Side-chain replacements in a minibinder against NirD

The target was the nitrite reductase small subunit NirD from Bacillaceae.

Target sequence: MKQTIDSQLTKLSSLEELPVQVGKNIVVGDHDLAVFRLQNGQVKAVENKCPHKQGPLAEGMISGEYVFCPLHDWKIDLTTGDVQKPDDGCVRAYPVKVIDGEVYIEL

Starting binder sequence: NEFKELLKAGRKIMRSSKSNEEFAERFLKEIKKSEAYKEIEKKAKKEMKKFFKGEGEDFDFSAKYLFAFYLFRAVRKLSALYQ

None of the binders described here was made or assayed, and all structures and effects on binding are computed predictions.

1. When R11Q was introduced into the first helix of the binder, binding was predicted to stay about the same. The arginine had lain against target E59 and formed a salt bridge with it, while the neutral glutamine kept the contact and offered a hydrogen bond instead. This suggested that a positive charge was not essential here. The starting design remained the current lead.

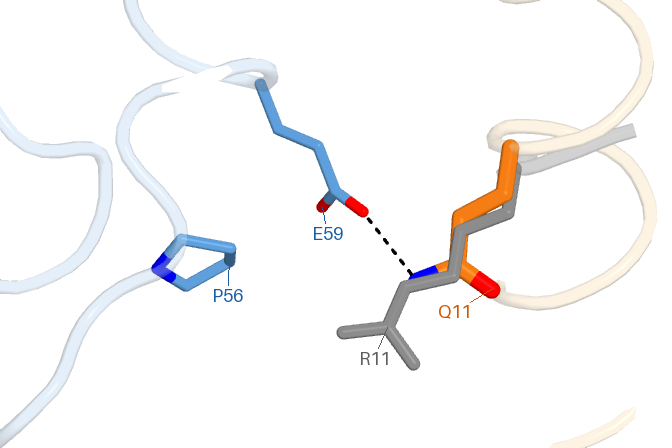
Binder replacement R11Q beside target P56 and E59, with the old side chain in gray, the new one in orange and the target's residues in blue. Throughout, dashed lines are the polar contacts of just the one model drawn; a bond that most other predictions lack is treated as absent in the text.

2. Predicted affinity after L66I, in the binder's fourth helix, was essentially unchanged. Leucine and isoleucine both rested on target M61, although binder D60 lost its close packing with target S63. The flexible, nonpolar methionine apparently accommodated either branching pattern. L66 was retained.

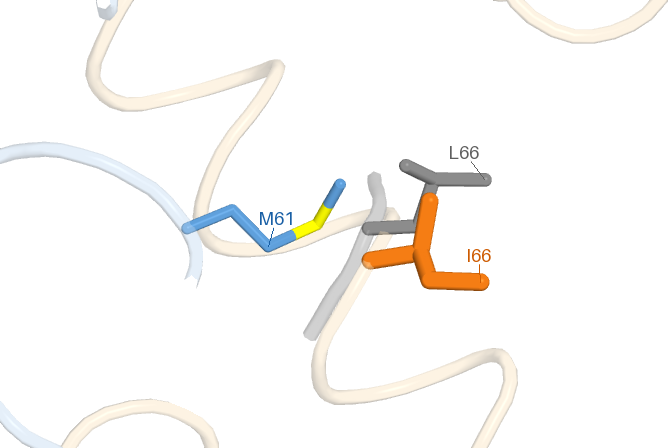
Binder replacement L66I with target M61.

3. With the binder carrying E55D in its third helix, affinity was expected to hold steady. The glutamate had touched target F68 and paired with the charge of target K75, whereas aspartate, shorter by a methylene group, made no lasting contact. The glutamate's interactions therefore seemed to be worth little, as is often true of salt bridges exposed to water. The replacement was not kept.

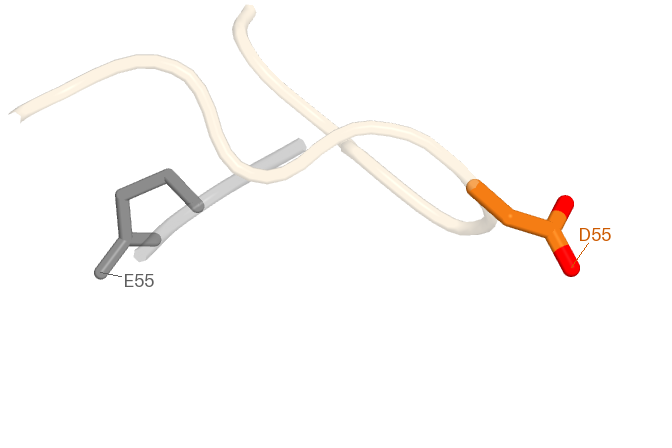
Binder replacement E55D, with the old binder superimposed on the new pose and no target residue near enough to be drawn.

4. Introducing G54K into the third helix improved predicted binding by a large margin. Glycine, lacking a side chain, had made no stable contact. The lysine extended to a target loop, where it lay against P86 and formed a salt bridge with D87. Its hydrocarbon stem suited the proline ring and its charged tip suited the carboxylate, which probably explained the gain; lysine also favors a helix more than glycine does. Although binder K77 lost a hydrogen bond to the backbone of target L71, this design became the current lead.

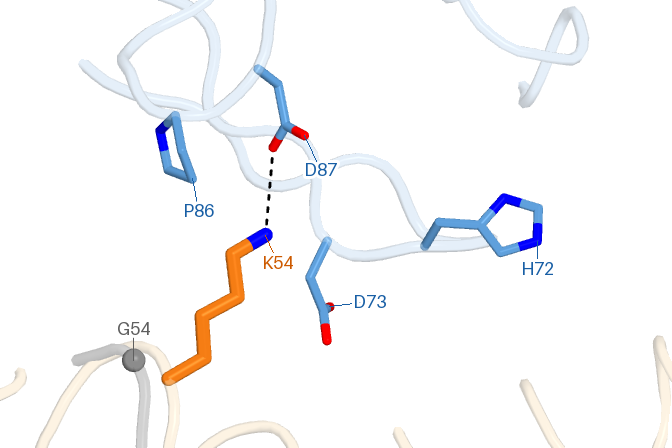
Binder replacement G54K with target H72, D73, P86 and D87.

5. Modelled affinity after F51L, also in the third helix, was reduced. The phenylalanine had spanned target M61, F68 and D73, but leucine reached only F68. Contacts appeared elsewhere: binder M14 met target V22, and hydrogen bonds joined the backbones of binder N20 and target V20 and linked binder K54 to the backbone of target D73. These did not compensate, which suggested that a broad aromatic ring covered this patch better than a smaller aliphatic group. F51 was retained.

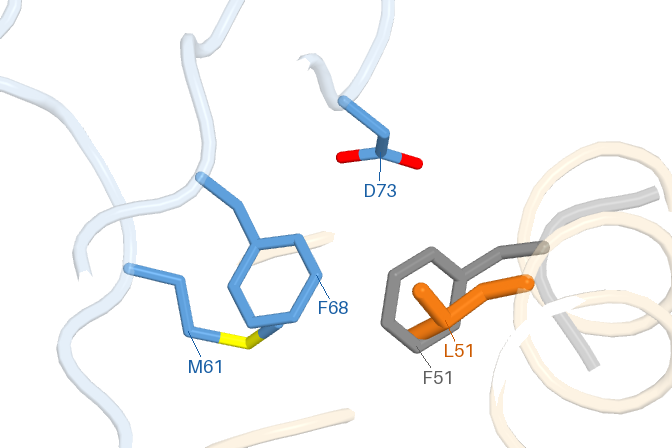
Binder replacement F51L with target M61, F68 and D73.

6. With K54E in the binder, affinity was predicted to fall sharply. The glutamate kept neither the contact with target P86 nor the salt bridge to target D87, and binder D60 no longer fitted closely against target S63. An acidic side chain was presumably repelled near D87. Together with round 4, this indicated that merely having a side chain at position 54 was insufficient and that its charge probably mattered. The current lead kept its lysine.

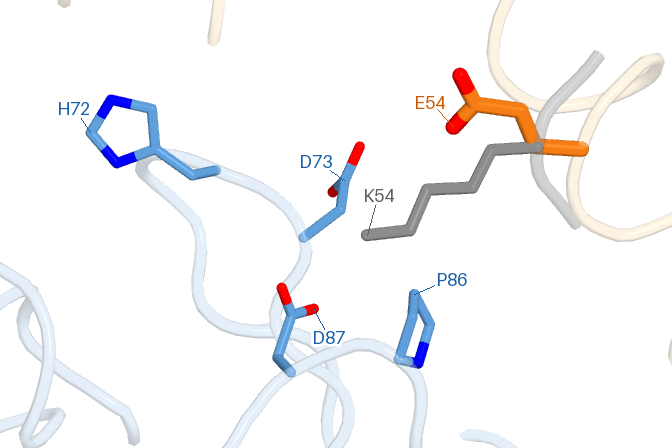
Binder replacement K54E with target H72, D73, P86 and D87.

7. When S19D and R73N were introduced together, binding was predicted to improve. In a binder loop, S19 had only grazed target V20 and V22, whereas D19 settled against V20. In the fourth helix, binder R73 had formed a salt bridge with target D73 and a hydrogen bond to the backbone of target P70; the shorter asparagine gave these up and rested on P70, while binder F69 lost contact with that proline. The additional contacts of binder M14, N20 and K54 seen in round 5 also reappeared. A closer fit along the target loop around V20 may have helped, but neither replacement was tried alone, so the gain could not be apportioned. Both were carried forward in the current lead.

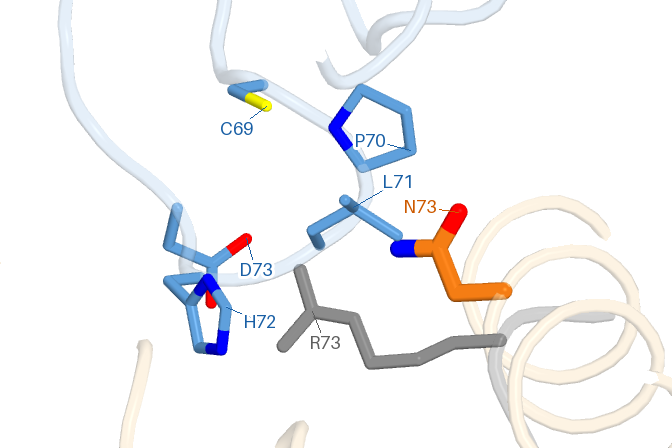
Binder replacement R73N with target C69, P70, L71, H72 and D73.

8. Computed affinity after N20S, in the binder's second helix, was about the same. Serine, like asparagine, touched target Q21 and made a main-chain hydrogen bond with the backbone of target V20. Such a bond does not use the side chain, which probably explained why either small polar residue served. N20 stayed in place.

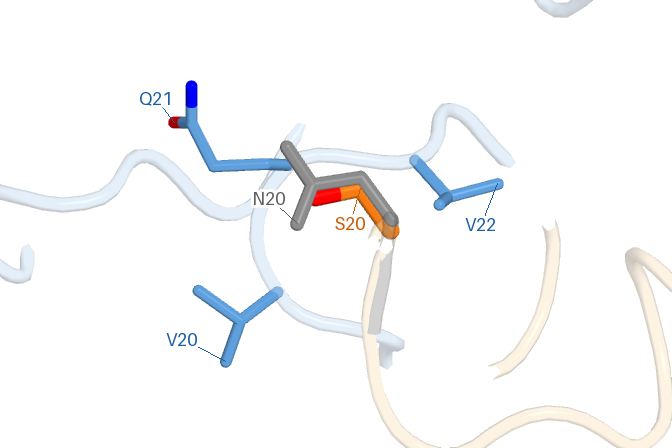
Binder replacement N20S with target V20, Q21 and V22.

9. For a binder carrying the loop replacement F59H, affinity was expected to hold steady. Both rings merely brushed target S63, so the more polar histidine apparently had little to gain or lose there. Binder N73 acquired a hydrogen bond to the backbone of target P70 without evident benefit, and the current lead was left as it was.

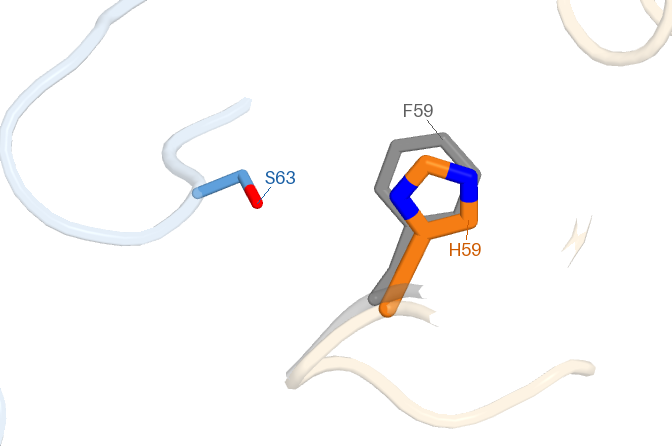
Binder replacement F59H with target S63.

10. When E55Y was introduced, binding was predicted to improve. The glutamate's salt bridge to target K75 was lost, but tyrosine lay across target F68, D73 and K75 and hydrogen-bonded to the backbone of D73 and K75. Binder K54 regained its contact with target P86, which had lapsed, and gave up its bond to the backbone of target D73; binder D60 loosened against target S63. In agreement with round 3, this strand surface seemed to reward coverage and backbone hydrogen bonding more than charge pairing, and tyrosine, a large ring with a polar hydroxyl, could supply both. This design became the current lead.

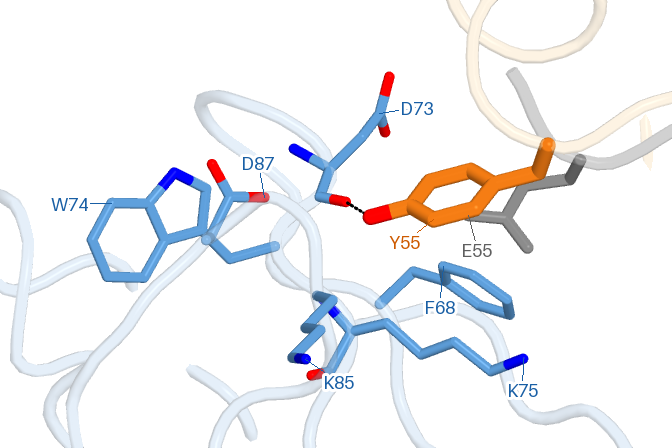
Binder replacement E55Y with target F68, D73, W74, K75, K85 and D87.

11. Predicted affinity after the paired replacements L28I and F69H was essentially unchanged. Position 28, in the binder's second helix, made no persistent target contact with either side chain. In the fourth helix, histidine preserved the phenylalanine's contacts with target G60 and M61 and added a hydrogen bond to the backbone of target E59. That bond may only have repaid the cost of taking a polar ring out of water. Neither replacement was adopted.

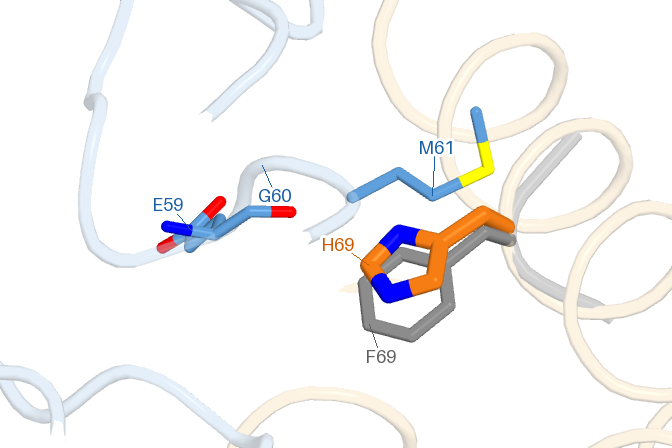
Binder replacement F69H with target E59, G60 and M61.

12. With the binder carrying both N20S and F69H, affinity was again expected to hold steady. S20 reproduced the asparagine's interactions with target V20 and Q21. This time H69 touched only target M61, losing G60 and forming no bond to E59, while binder F59 came against target F68. The histidine's hydrogen bond in round 11 thus appeared unreliable, and the current lead was unchanged.

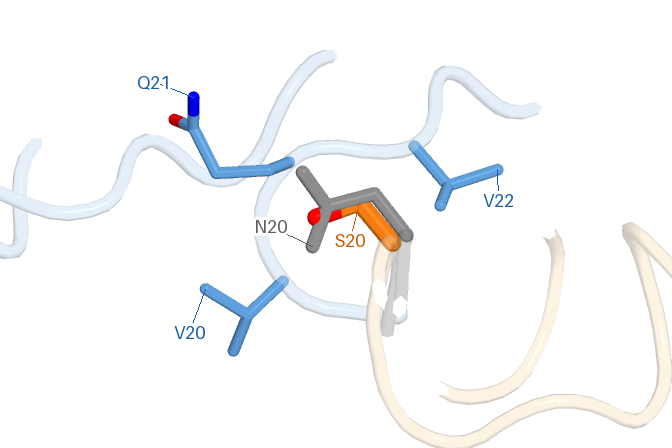
Binder replacement N20S with target V20, Q21 and V22.

13. Introducing E35K into a binder loop left predicted binding about the same. Neither residue engaged the target in a sustained way. In contrast to position 54, a charge reversal here presumably had no nearby partner to attract or repel. E35 was retained.

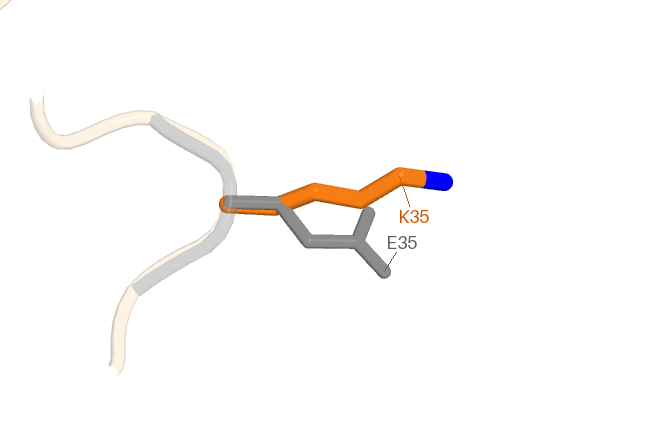
Binder replacement E35K, with no target residue near enough to be drawn.

14. Modelled affinity after L28I alone was essentially unchanged. As in round 11, neither isomer held a contact with the target, and the binder's second helix seemed to tolerate both. The current lead kept L28.

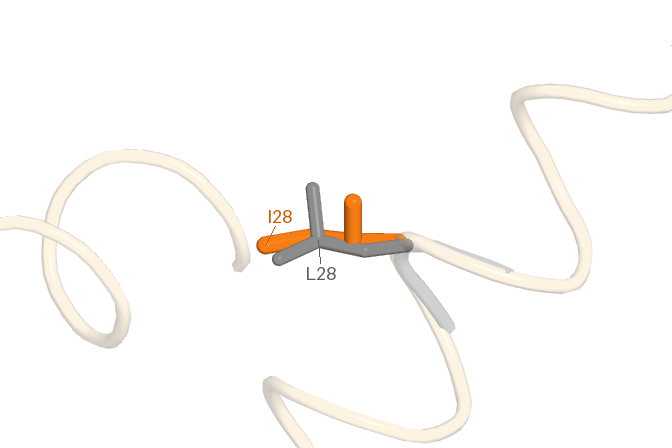
Binder replacement L28I, which had no target residue within drawing range.

15. With Y55Q and K77R together in the binder, affinity was predicted to fall. Glutamine still touched target F68 and bonded to the backbone of target D73, but lost the tyrosine's packing against D73 and all interaction with target K75. In the fourth helix, arginine preserved the lysine's contact and backbone hydrogen bond with target L71 and added a bond to the backbone of target P70. Binder F59 also met target F68. Loss of the tyrosine ring was the likelier cause, given round 10, although this pair did not isolate it. Both replacements were discarded.

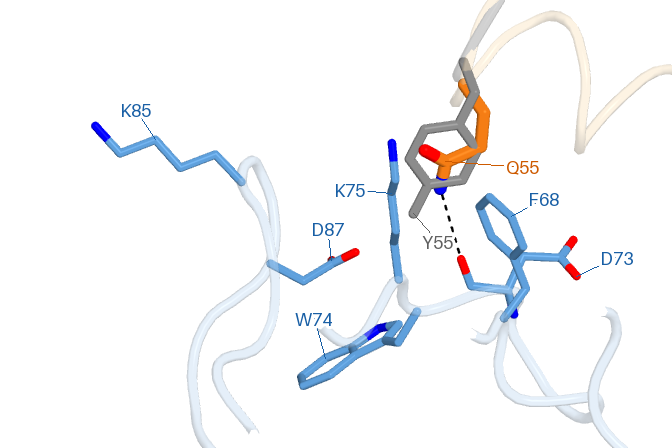
Binder replacement Y55Q with target F68, D73, W74, K75, K85 and D87.

16. When F69H was introduced alone, binding was predicted to stay about the same. The histidine lay against target G60 and M61, as phenylalanine had, and again bonded to the backbone of target E59. All the variants at this position kept a ring on M61, which may have mattered more than the ring's polarity. F69 was retained.

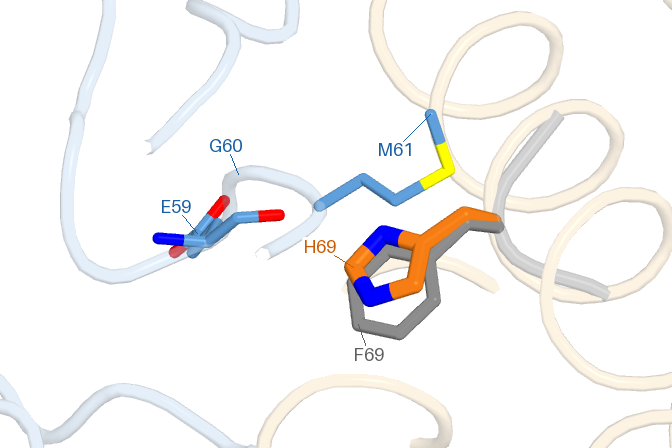
Binder replacement F69H with target E59, G60 and M61.

The best design overall was that of round 10, which carried S19D, G54K, E55Y and R73N. It was predicted to bind far better than the starting design, and its interface was modelled with confidence.

Final binder sequence: NEFKELLKAGRKIMRSSKDNEEFAERFLKEIKKSEAYKEIEKKAKKEMKKFFKKYGEDFDFSAKYLFAFYLFNAVRKLSALYQ

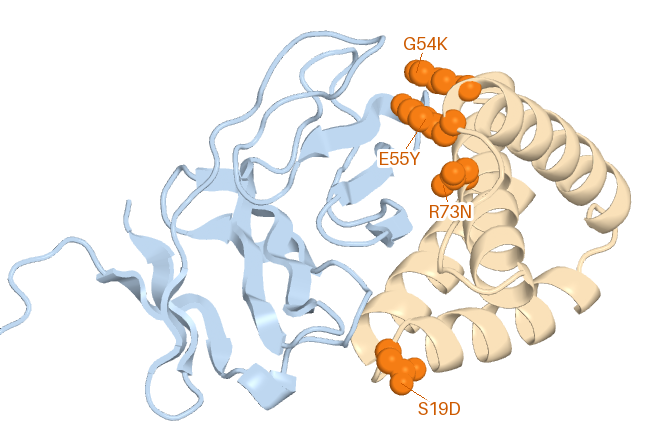
The whole final complex, with the target in pale blue, the binder in pale orange and the side chains that differ from the start as orange spheres.

Taken together, the predictions favored a nonpolar and aromatic cover for the target strands around M61 and F68. Binder F51, F61, Y65, L66, F69 and Y70 surrounded target M61, with isoleucine tolerated at 66 and histidine at 69. The clearest preferences lay in the binder's third helix: phenylalanine at 51, a long, positively charged side chain at 54 for target P86 and D87, and tyrosine at 55 for target F68, D73 and K75.

Around this center, binder R11 and R76 paired with target E59, although glutamine served as well at 11, and binder K77 bonded to the backbone of target L71. Binder K18 and N20 held target V20 through their backbones, and a small polar residue sufficed at 20. Binder D19 and N73 were favored as a pair. The predictions argued against an acidic residue at 54, a smaller aliphatic one at 51 and, less certainly, giving up the ring at 55. They offered no advantage for the replacements tried at binder positions 28, 35 and 59, or for an added hydrogen bond in itself.